Mutating an antibody against a bacterial universal stress protein

The target was a universal stress protein from Fictibacillus.

Target sequence: MNVYKNILVAVDGSKGAETAFDRAVAVALRNEASLMLAHVIESSLNIPREYSGGLRTQSIEKSEAWADQLLNNFKIKAIERGVKDVRTKIAMGTPKVEIIKGIAPFNSTDLIICGATGTNALQRIFIGSVSEYISRNASCDVLIVRE

Starting antibody Fv, numbered sequentially along each chain: VH: DVQLQESGPSLVKPSQTLSLTCSVTGDSIRYNDWSWIRKFPGNRLEYMGYVDTGGEPYYNPSLKSRISITRDTSKNQYYLDLNSVTTEDTATYYCANYPGEYWGQGTLVTVSA VL: DIVLTQSPATLSVTPGNSVSLSCRASQSISKSVHWYQQKSHESPRLLIKAASMRASGIPSRFSGSGSGTDFTLSINSVETEDFGMYFCQQSYQTIPTFGGGTKLEIK

Here is the predicted structure of the unmutated complex.
């Protein structure tokens, strides 16, 4: 019955992330698995990750505060629904890279859950570029949740 | 690039508290879990514990009653306090992110009367 | 209580030859094994994460394999700069543990 032990779900404020989160909670409960809630603050190529003062630093601080609130809200919901081991993680960078190379390998992740977002002209690409990249490049099972 | 630097005493007397600081540059400590790892004479590595991105600490059960790991995001630093040290706590202490992508240079701490 | 047993304890090799280092876990840990190199007077350096993923900047002569309980670090055509200690580490449990290490030395 317990196929998965360590589930990772990437969340943001989108409807797709909420749907993915709901599925992740259901899967975690069924498997008695831990749940890692991850948010990647997307950085531009021109914005350093270094600590610095000034206006740009204030913008980064606002993004961090928003991410903290987002993750805490999801964490509370997961705990209220009965998930016993819920952790949060914030990273900065490129979401698809951070999830696959920065978070999942070190979290002992055996299932990544992410939402499908958008479509494009090629019918074989039903999912957003982030979810497609994750499904193609992850070294564990991936569940793509449709809205 | 992320750089880590340990600082603190190199000599501590038995029964005292060992206190070390890790200063992190090149990134905010909010974006990693931050660890203390030590290497004993004879090349045995021990993971002491870490603090996660939410500030929650996790400790090696063998140290649970003696260890505290805390952080200060405004100074971009995190800390080790190890109480009631004995000569068996003599080791090189490293700061690192969880589980060990970036490491400090290490600092040798000798516990001796 | 996951114990990692590394073998051999010491491995003597002539530069240019290839070697394999073993790490065995006392229970299944999936792919949650990481490999580190530590040279004298240096900090550990991550080589391989999650059993087989080469860390950034690590030469292609290093590779890792395995799943479950048996893991291998392979070094193809050992160079003089590769001599030193090699550690495996599990991160399957909340607190990681390390193996006892393998010393790679010049023959």
């Amino acid at each position: 019955m317990n196929v998965y032990k360590n589930i990772l779900v990437a969340v943001d404020g989108s409807k797709g992330a909420e749907t993915a989160f709901d599925r992740a909670v259901a899967v975690a409960l069924r498997n008695e698995a831990s749940l890692m809630l991850a948010h990647v603050i997307e950085s531009s190529l021109n914005i350093p990750r270094e600590y610095s003062g000034g206006l740009r630093t204030q913008s980064i601080e606002k993004s961090e505060a928003w991410a903290d609130q987002l993750l805490n809200n999801f964490k509370i919901k997961a705990i209220e629904r009965g998930v016993k081991d819920v952790r949060t993680k914030i990273a900065m960078g490129t979401p698809k890279v951070e999830i696959i190379k920065g978070i999942a390998p070190f979290n002992s992740t055996d299932l990544i859950i992410c939402g499908a977002t958008g479509t494009n002209a090629l019918q074989r690409i039903f999912i957003g570029s982030v979810s497609e990249y994750i499904s193609r490049n992850a070294s564990c099972d991936v569940l793509i949740v449709r809205e | 690039d992320v750089q880590l630097q340990e600082s603190g005493p190199s000599l501590v007397k038995p029964s005292q508290t060992l206190s070390l600081t890790c200063s992190v540059t090149g990134d905010s400590i909010r974006y990693n879990d931050w660890s203390w790892i030590r290497k004993f004479p004879g090349n045995r590595l021990e993971y002491m514990g870490y603090v996660d991105t939410g500030g929650e600490p996790y400790y090696n059960p063998s140290l649970k009653s003696r260890i505290s790991i805390t952080r200060d995001t405004s100074k971009n630093q995190y800390y080790l306090d190890l109480n009631s040290v004995t000569t068996e706590d003599t080791a090189t202490y490293y700061c690192a992110n969880y589980p060990g992508e970036y490491w400090g240079q290490g600092t040798l701490v000798t516990v001796s009367a | 209580d996951i114990v990692l047993t590394q073998s051999p304890a010491t491995l003597s090799v002539t530069p240019g030859n290839s070697v394999s280092l073993s790490c065995r876990a006392s229970q299944s840990i999936s792919k949650s094994v990481h490999w580190y190199q530590q040279k004298s007077h240096e900090s550990p350096r991550l080589l391989i994460k999650a059993a087989s993923m080469r860390a950034s900047g690590i030469p292609s002569r290093f590779s890792g394999s395995g799943s479950g309980t048996d893991f291998t670090l392979s070094i193809n055509s050992v160079e003089t700069e590769d001599f030193g200690m090699y550690f495996c580490q599990q991160s399957y449990q909340t607190i990681p543990t390390f193996g006892g290490g393998t010393k790679l030395e010049i023959k």

All structures here were predicted, and every binding outcome was computed from them rather than measured.

The first mutant combined heavy-chain Y98G in CDR-H3 with light-chain S91T in CDR-L3. In the starting design, which served as the initial reference, Y98 lay against the target's helical residue F106, and the backbone of S91 formed a hydrogen bond with S108 in a target loop. The pair was predicted to bind worse and was dropped. No reliable pose emerged. Glycine may have removed useful aromatic packing, or threonine's extra methyl group may have crowded the loop, but the two effects could not be separated.

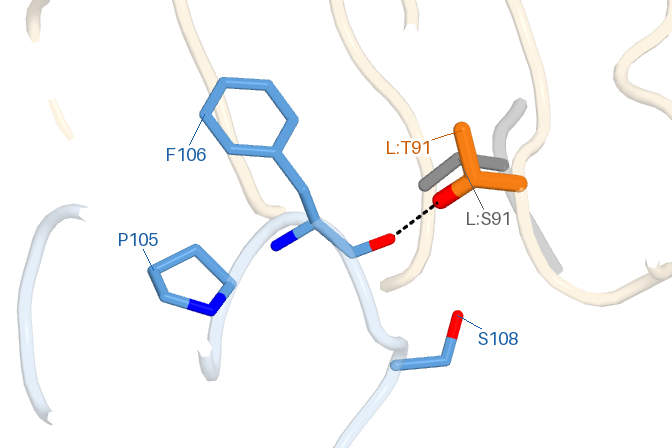
Light-chain S91T near target P105, F106 and S108, with the old side chain in gray, the new one in orange and target residues in blue. The close-ups each come from a single predicted structure, whose polar contacts are dashed; the text goes by what most predictions agree on, which may be fewer bonds.

Light-chain S32W replaced a small CDR-L1 residue that hydrogen-bonded to target S108. Predicted binding was worse, so the serine stayed. The model could not place this mutant with confidence, leaving no contacts to explain why the large ring fared poorly in this background.

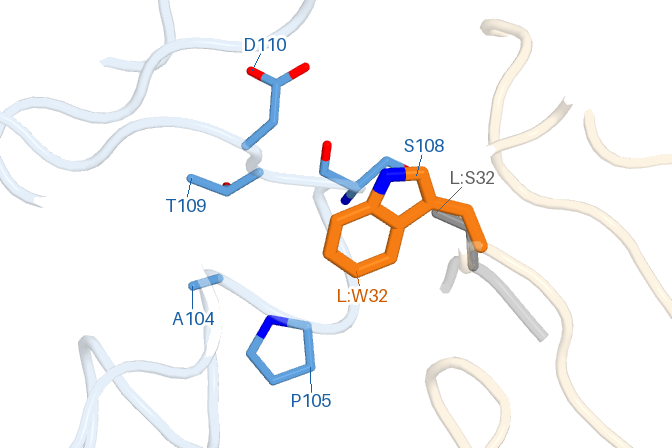
Light-chain S32W beside target P105, S108, T109 and D110.

Heavy-chain D33E and T53S were made together. D33, in CDR-H1, formed a salt bridge with K89 on a target strand, while T53, in CDR-H2, touched K89 and hydrogen-bonded to the backbone of T88. This mutant was predicted to bind better and became the reference. E33 now rested against K89 without the salt bridge. S53 made a backbone-to-backbone hydrogen bond with T88, bonded to the backbone of I90, and lay against K89 and I90. Heavy-chain D52 and G54 also gained hydrogen bonds to T88, and light-chain S91 gained one to S108. Losing threonine's methyl group plausibly let CDR-H2 settle along the strand, although neither mutation was tested alone.

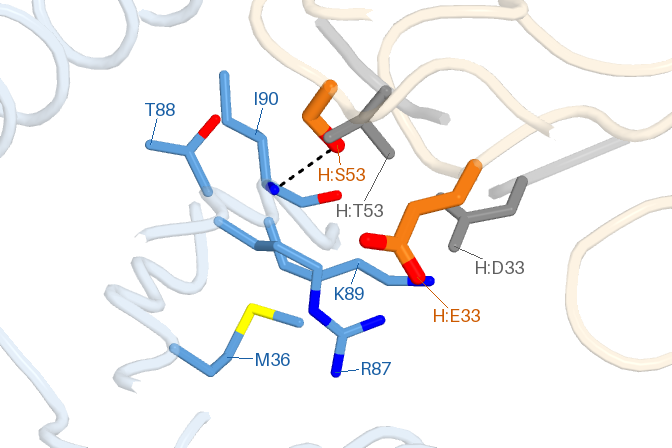
Heavy-chain T53S and D33E beside target R87, T88, K89 and I90.

Light-chain S91R changed a serine that by now hydrogen-bonded both to target S108 and to the backbone of F106. The mutant was predicted to bind far worse and was discarded. It had no dependable pose, but a long, charged arginine probably could not fit where a small hydroxyl had made short-range bonds.

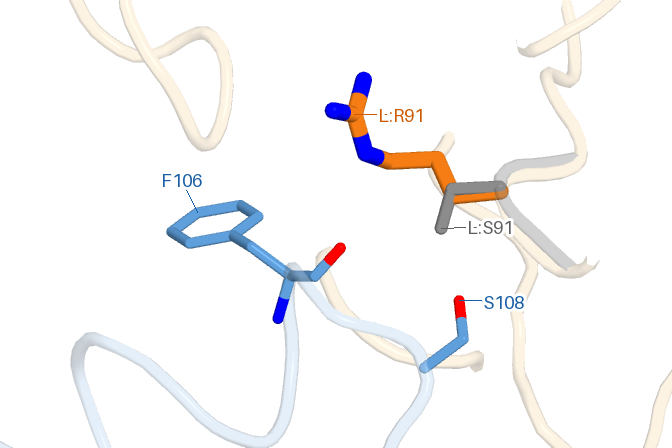
Light-chain S91R, overlaid on the reference pose, with target F106 and S108.

Light-chain S32W was then tried on the reference carrying heavy-chain E33 and S53, where S32 touched target S108 and hydrogen-bonded to it. This time the prediction was for better binding, and the mutation was kept. The tryptophan spread across P105, S108 and T109 and bonded to the S108 backbone. Heavy-chain D27 and E56 gained salt bridges to target R49 and K75, and light-chain K31 gained a hydrogen bond to S139, while some contacts with K101, P105 and F106 were lost. A broad ring can cover more surface than serine, but it evidently helped only in the right setting. The heavy-chain mutations may have seated the antibody so that there was room for it.

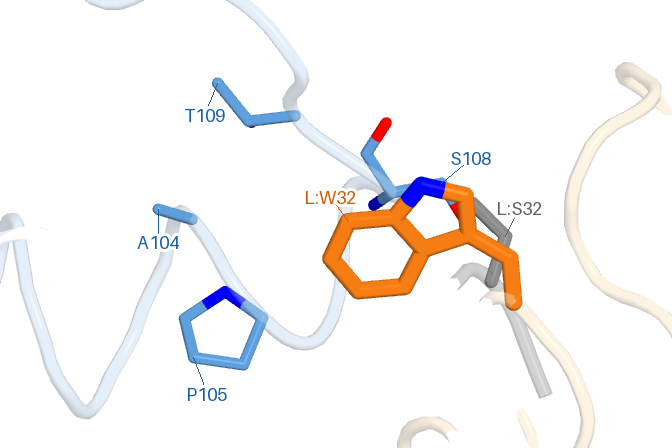
Light-chain S32W with target A104, P105, S108 and T109.

Heavy-chain S28D put a negative charge at a CDR-H1 position with no consistent target contact. Far worse binding was predicted, and the reference stood. No trustworthy pose was available to show the cause. Repulsion from the nearby target residues E50 and E64 was one possibility, and a disturbed loop shape was another.

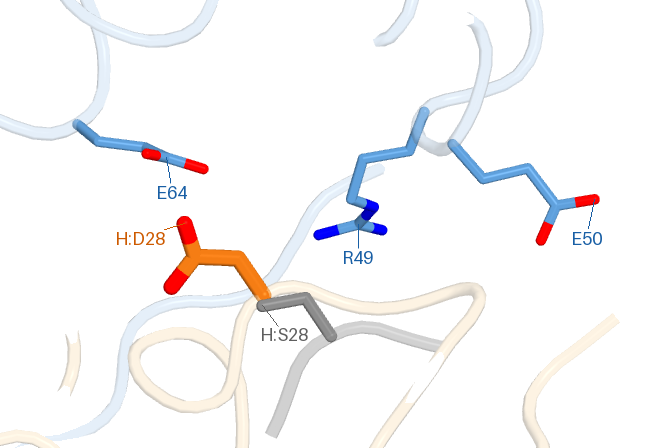
Heavy-chain S28D near target R49, E50 and E64.

Heavy-chain Y50N shortened a CDR-H2 side chain that hydrogen-bonded to target R87. Predicted binding was about the same, and the tyrosine was retained. Asparagine also bonded to R87, although light-chain W32 lost its bond to the S108 backbone. A polar partner for the arginine seemed to matter more here than an aromatic ring.

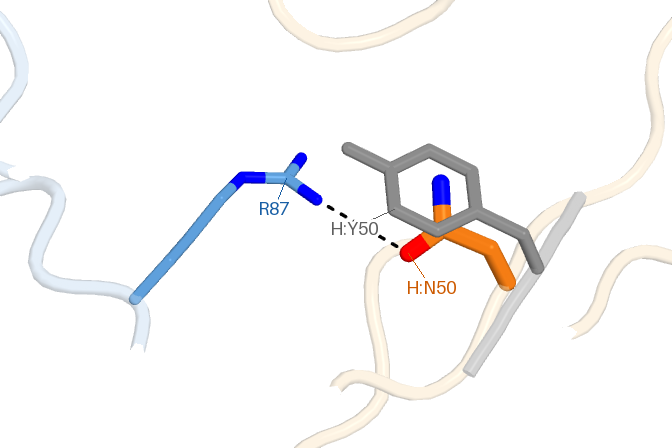
Heavy-chain Y50N and target R87.

Heavy-chain Y58K altered another CDR-H2 tyrosine, which lay against target R87 and hydrogen-bonded to the backbone of V86. The resulting mutant was predicted to bind far better, and it took over as the reference. Lysine preserved the V86 bond and added a salt bridge to D85. Heavy-chain D52 came to rest against R87 and T88, and heavy-chain Y98 against R87, while light-chain W32 gave up its bond to the S108 backbone. The likely advantage was a flexible, positively charged side chain that could serve both a backbone carbonyl and the neighboring carboxylate.

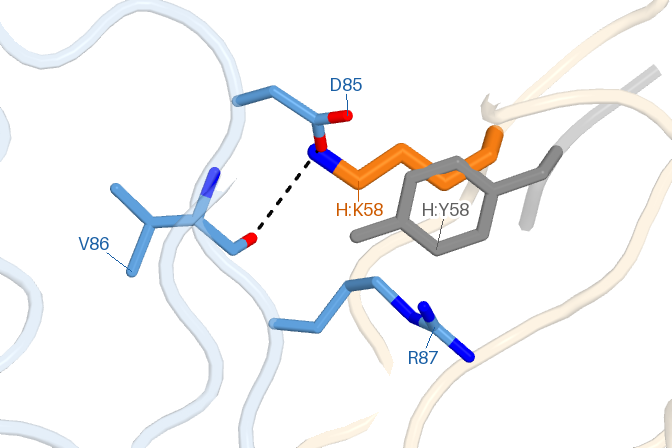
Heavy-chain Y58K beside target D85, V86 and R87.

Light-chain V33L enlarged a CDR-L1 residue that made no lasting contact with the target. The mutation left predicted binding essentially unchanged and was not adopted. Leucine did not engage the target either, and heavy-chain D52 lost its packing against T88. A conservative exchange away from the contact surface apparently had little to offer.

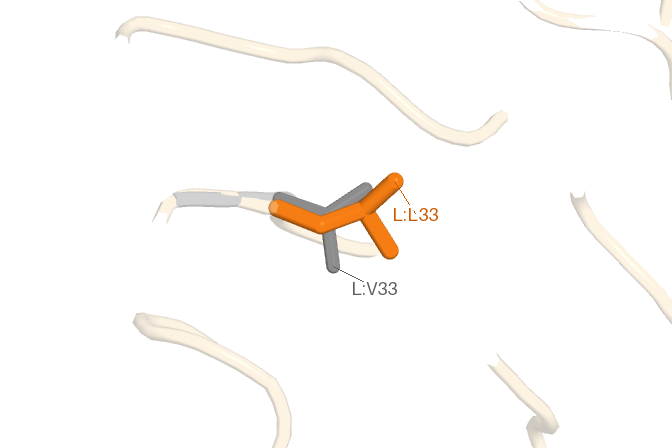
Light-chain V33L, with no target residue close enough to be drawn.

Heavy-chain D52L and S53F introduced two hydrophobic side chains into CDR-H2. D52 had touched target R87 and T88 and hydrogen-bonded to both the side chain and backbone of T88, while S53 had bonded to the backbones of T88 and I90. Together the mutations were predicted to bind far worse, and both were rejected. The pose was too uncertain to read. Neither new side chain could form hydrogen bonds, and phenylalanine may also have been too bulky to lie so near the strand.

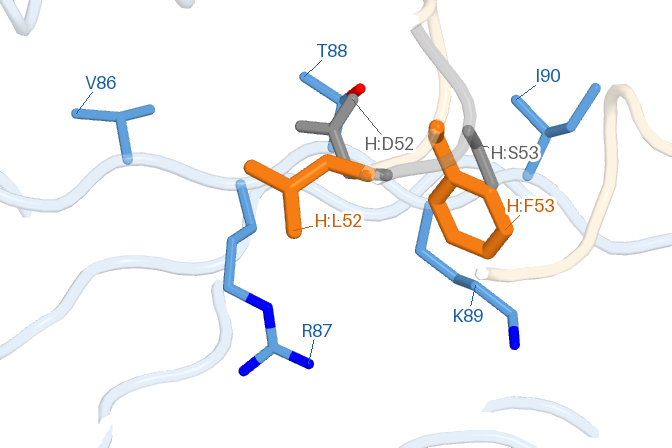
Heavy-chain S53F and D52L, overlaid on the reference pose, along target V86 to I90.

Heavy-chain D52M was paired with heavy-chain K58R, changing the aspartate bonded to target T88 and the lysine that engaged D85 and V86. This combination, too, was predicted to bind far worse, so the reference remained. No convincing pose was found. Arginine kept the positive charge whereas methionine gave up the carboxylate, which made position 52 the likelier cause, though a poor fit of arginine could not be excluded.

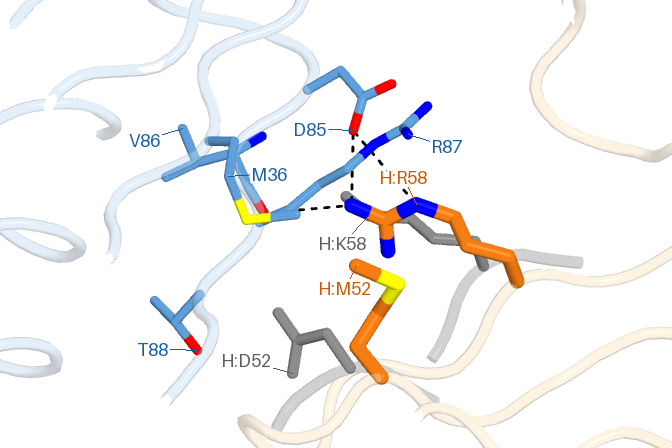
Heavy-chain D52M and K58R near target D85, V86, R87 and T88.

Heavy-chain S28R and N32F both fell in CDR-H1. In the current reference, the backbone of S28 hydrogen-bonded to target E50, and N32 only grazed K89. The prediction was for far worse binding, and neither mutation was carried forward. R28 did form a salt bridge with E64, while F32 still scarcely reached K89. However, heavy-chain E33 switched its salt bridge from R87 to K89, and heavy-chain Y50 and D52 no longer lay against R87. The new charge pair apparently could not make up for the loosened hold on R87, though which mutation caused the shift was unclear. With both charges at position 28 appearing in poorer mutants, simple charge matching was an inadequate guide there.

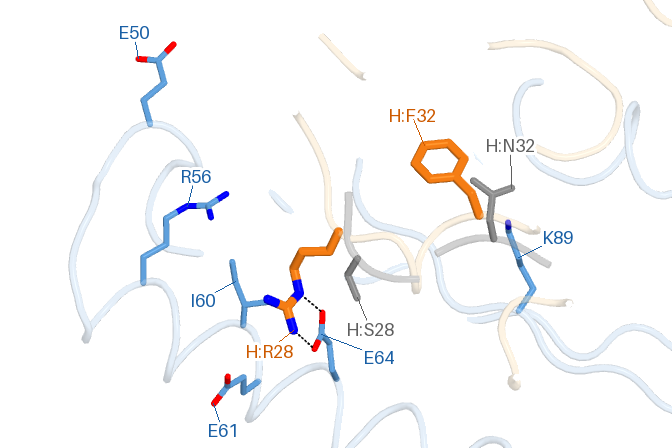
Heavy-chain S28R and N32F with target E50, E61, E64 and K89.

Light-chain S30R and T94G came next. S30, in CDR-L1, had no regular target contact, whereas T94, in CDR-L3, touched target D85 and hydrogen-bonded to it. Predicted to bind better, this mutant became the reference. R30 formed a salt bridge with D110 in the target loop, and light-chain Y92 gained a hydrogen bond to the same residue. G94 made no steady contact. The new bonds to D110 may have outweighed the loss at D85, which heavy-chain K58 still engaged, but the contribution of each mutation was unknown.

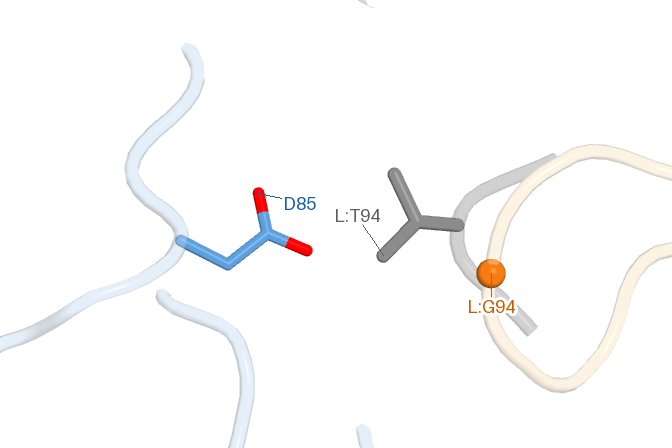
Light-chain T94G and target D85.

Heavy-chain D52L was also tested alone, replacing the aspartate that lay against target R87 and hydrogen-bonded to the side chain and backbone of T88. The single mutant was predicted to bind far worse and was set aside. Leucine still touched R87 but made no bonds to T88. Heavy-chain E33 again traded R87 for K89, heavy-chain Y50 lost its hydrogen bond to R87, and heavy-chain Y31 lost its backbone bond to K89. New packing of heavy-chain E33 and Y98 against F106 did not compensate. The aspartate therefore seemed to organize a polar network that a similarly sized hydrophobic residue could not sustain, consistent with both double mutants at this position.

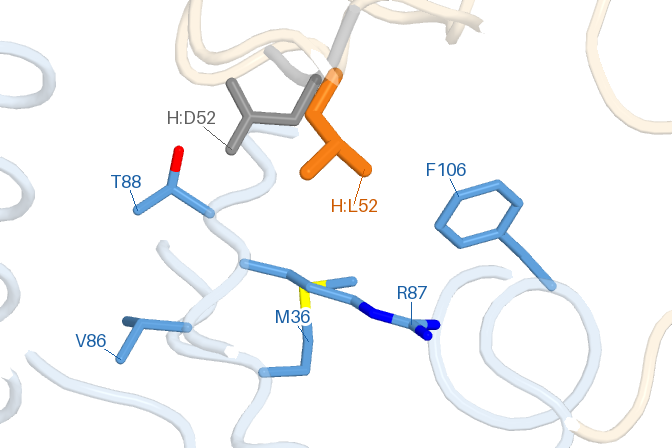
Heavy-chain D52L near target V86, R87, T88 and F106.

The best design carried heavy-chain D33E, T53S and Y58K with light-chain S30R, S32W and T94G. It was predicted to bind far better than the starting antibody, and its interface was modelled with confidence.

Final sequence: VH: DVQLQESGPSLVKPSQTLSLTCSVTGDSIRYNEWSWIRKFPGNRLEYMGYVDSGGEPKYNPSLKSRISITRDTSKNQYYLDLNSVTTEDTATYYCANYPGEYWGQGTLVTVSA VL: DIVLTQSPATLSVTPGNSVSLSCRASQSIRKWVHWYQQKSHESPRLLIKAASMRASGIPSRFSGSGSGTDFTLSINSVETEDFGMYFCQQSYQGIPTFGGGTKLEIK

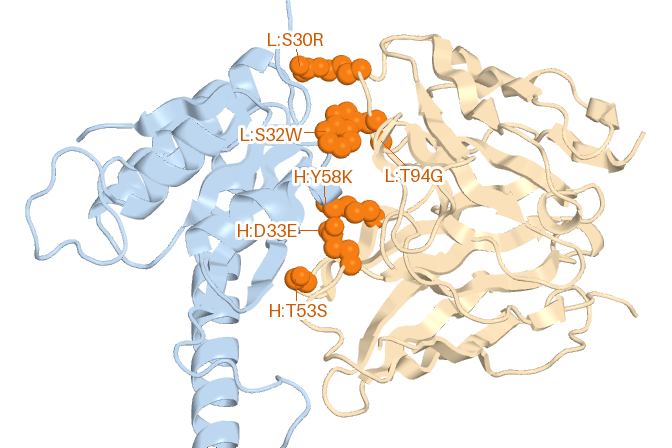
The whole final complex, with the target in pale blue, the antibody in pale orange and side chains that differ from the start as orange spheres.

The predictions favored a binder that met the target strand from D85 to M92 with closely fitted polar groups. On the heavy chain, this meant lysine at 58 for D85 and V86, aspartate at 52 for T88, a small serine at 53 along the backbone, and a hydrogen-bonding residue at 50 with glutamate at 33 for R87. Heavy-chain Y31 covered I90 to M92, while heavy-chain R30 and E56 paired with E64, D68 and K75 on the target helix, although these three antibody positions were never varied.

On the light chain, the favored arrangement was a small serine at 91 bonded to target S108, arginine at 30 facing D110, and tryptophan at 32 over P105 and S108, the last only once heavy-chain E33 and S53 were present. The predictions argued against hydrophobic replacements at heavy-chain 52, a long charged side chain at light-chain 91, added charge at heavy-chain 28, and new contacts gained at the expense of those around R87 and T88.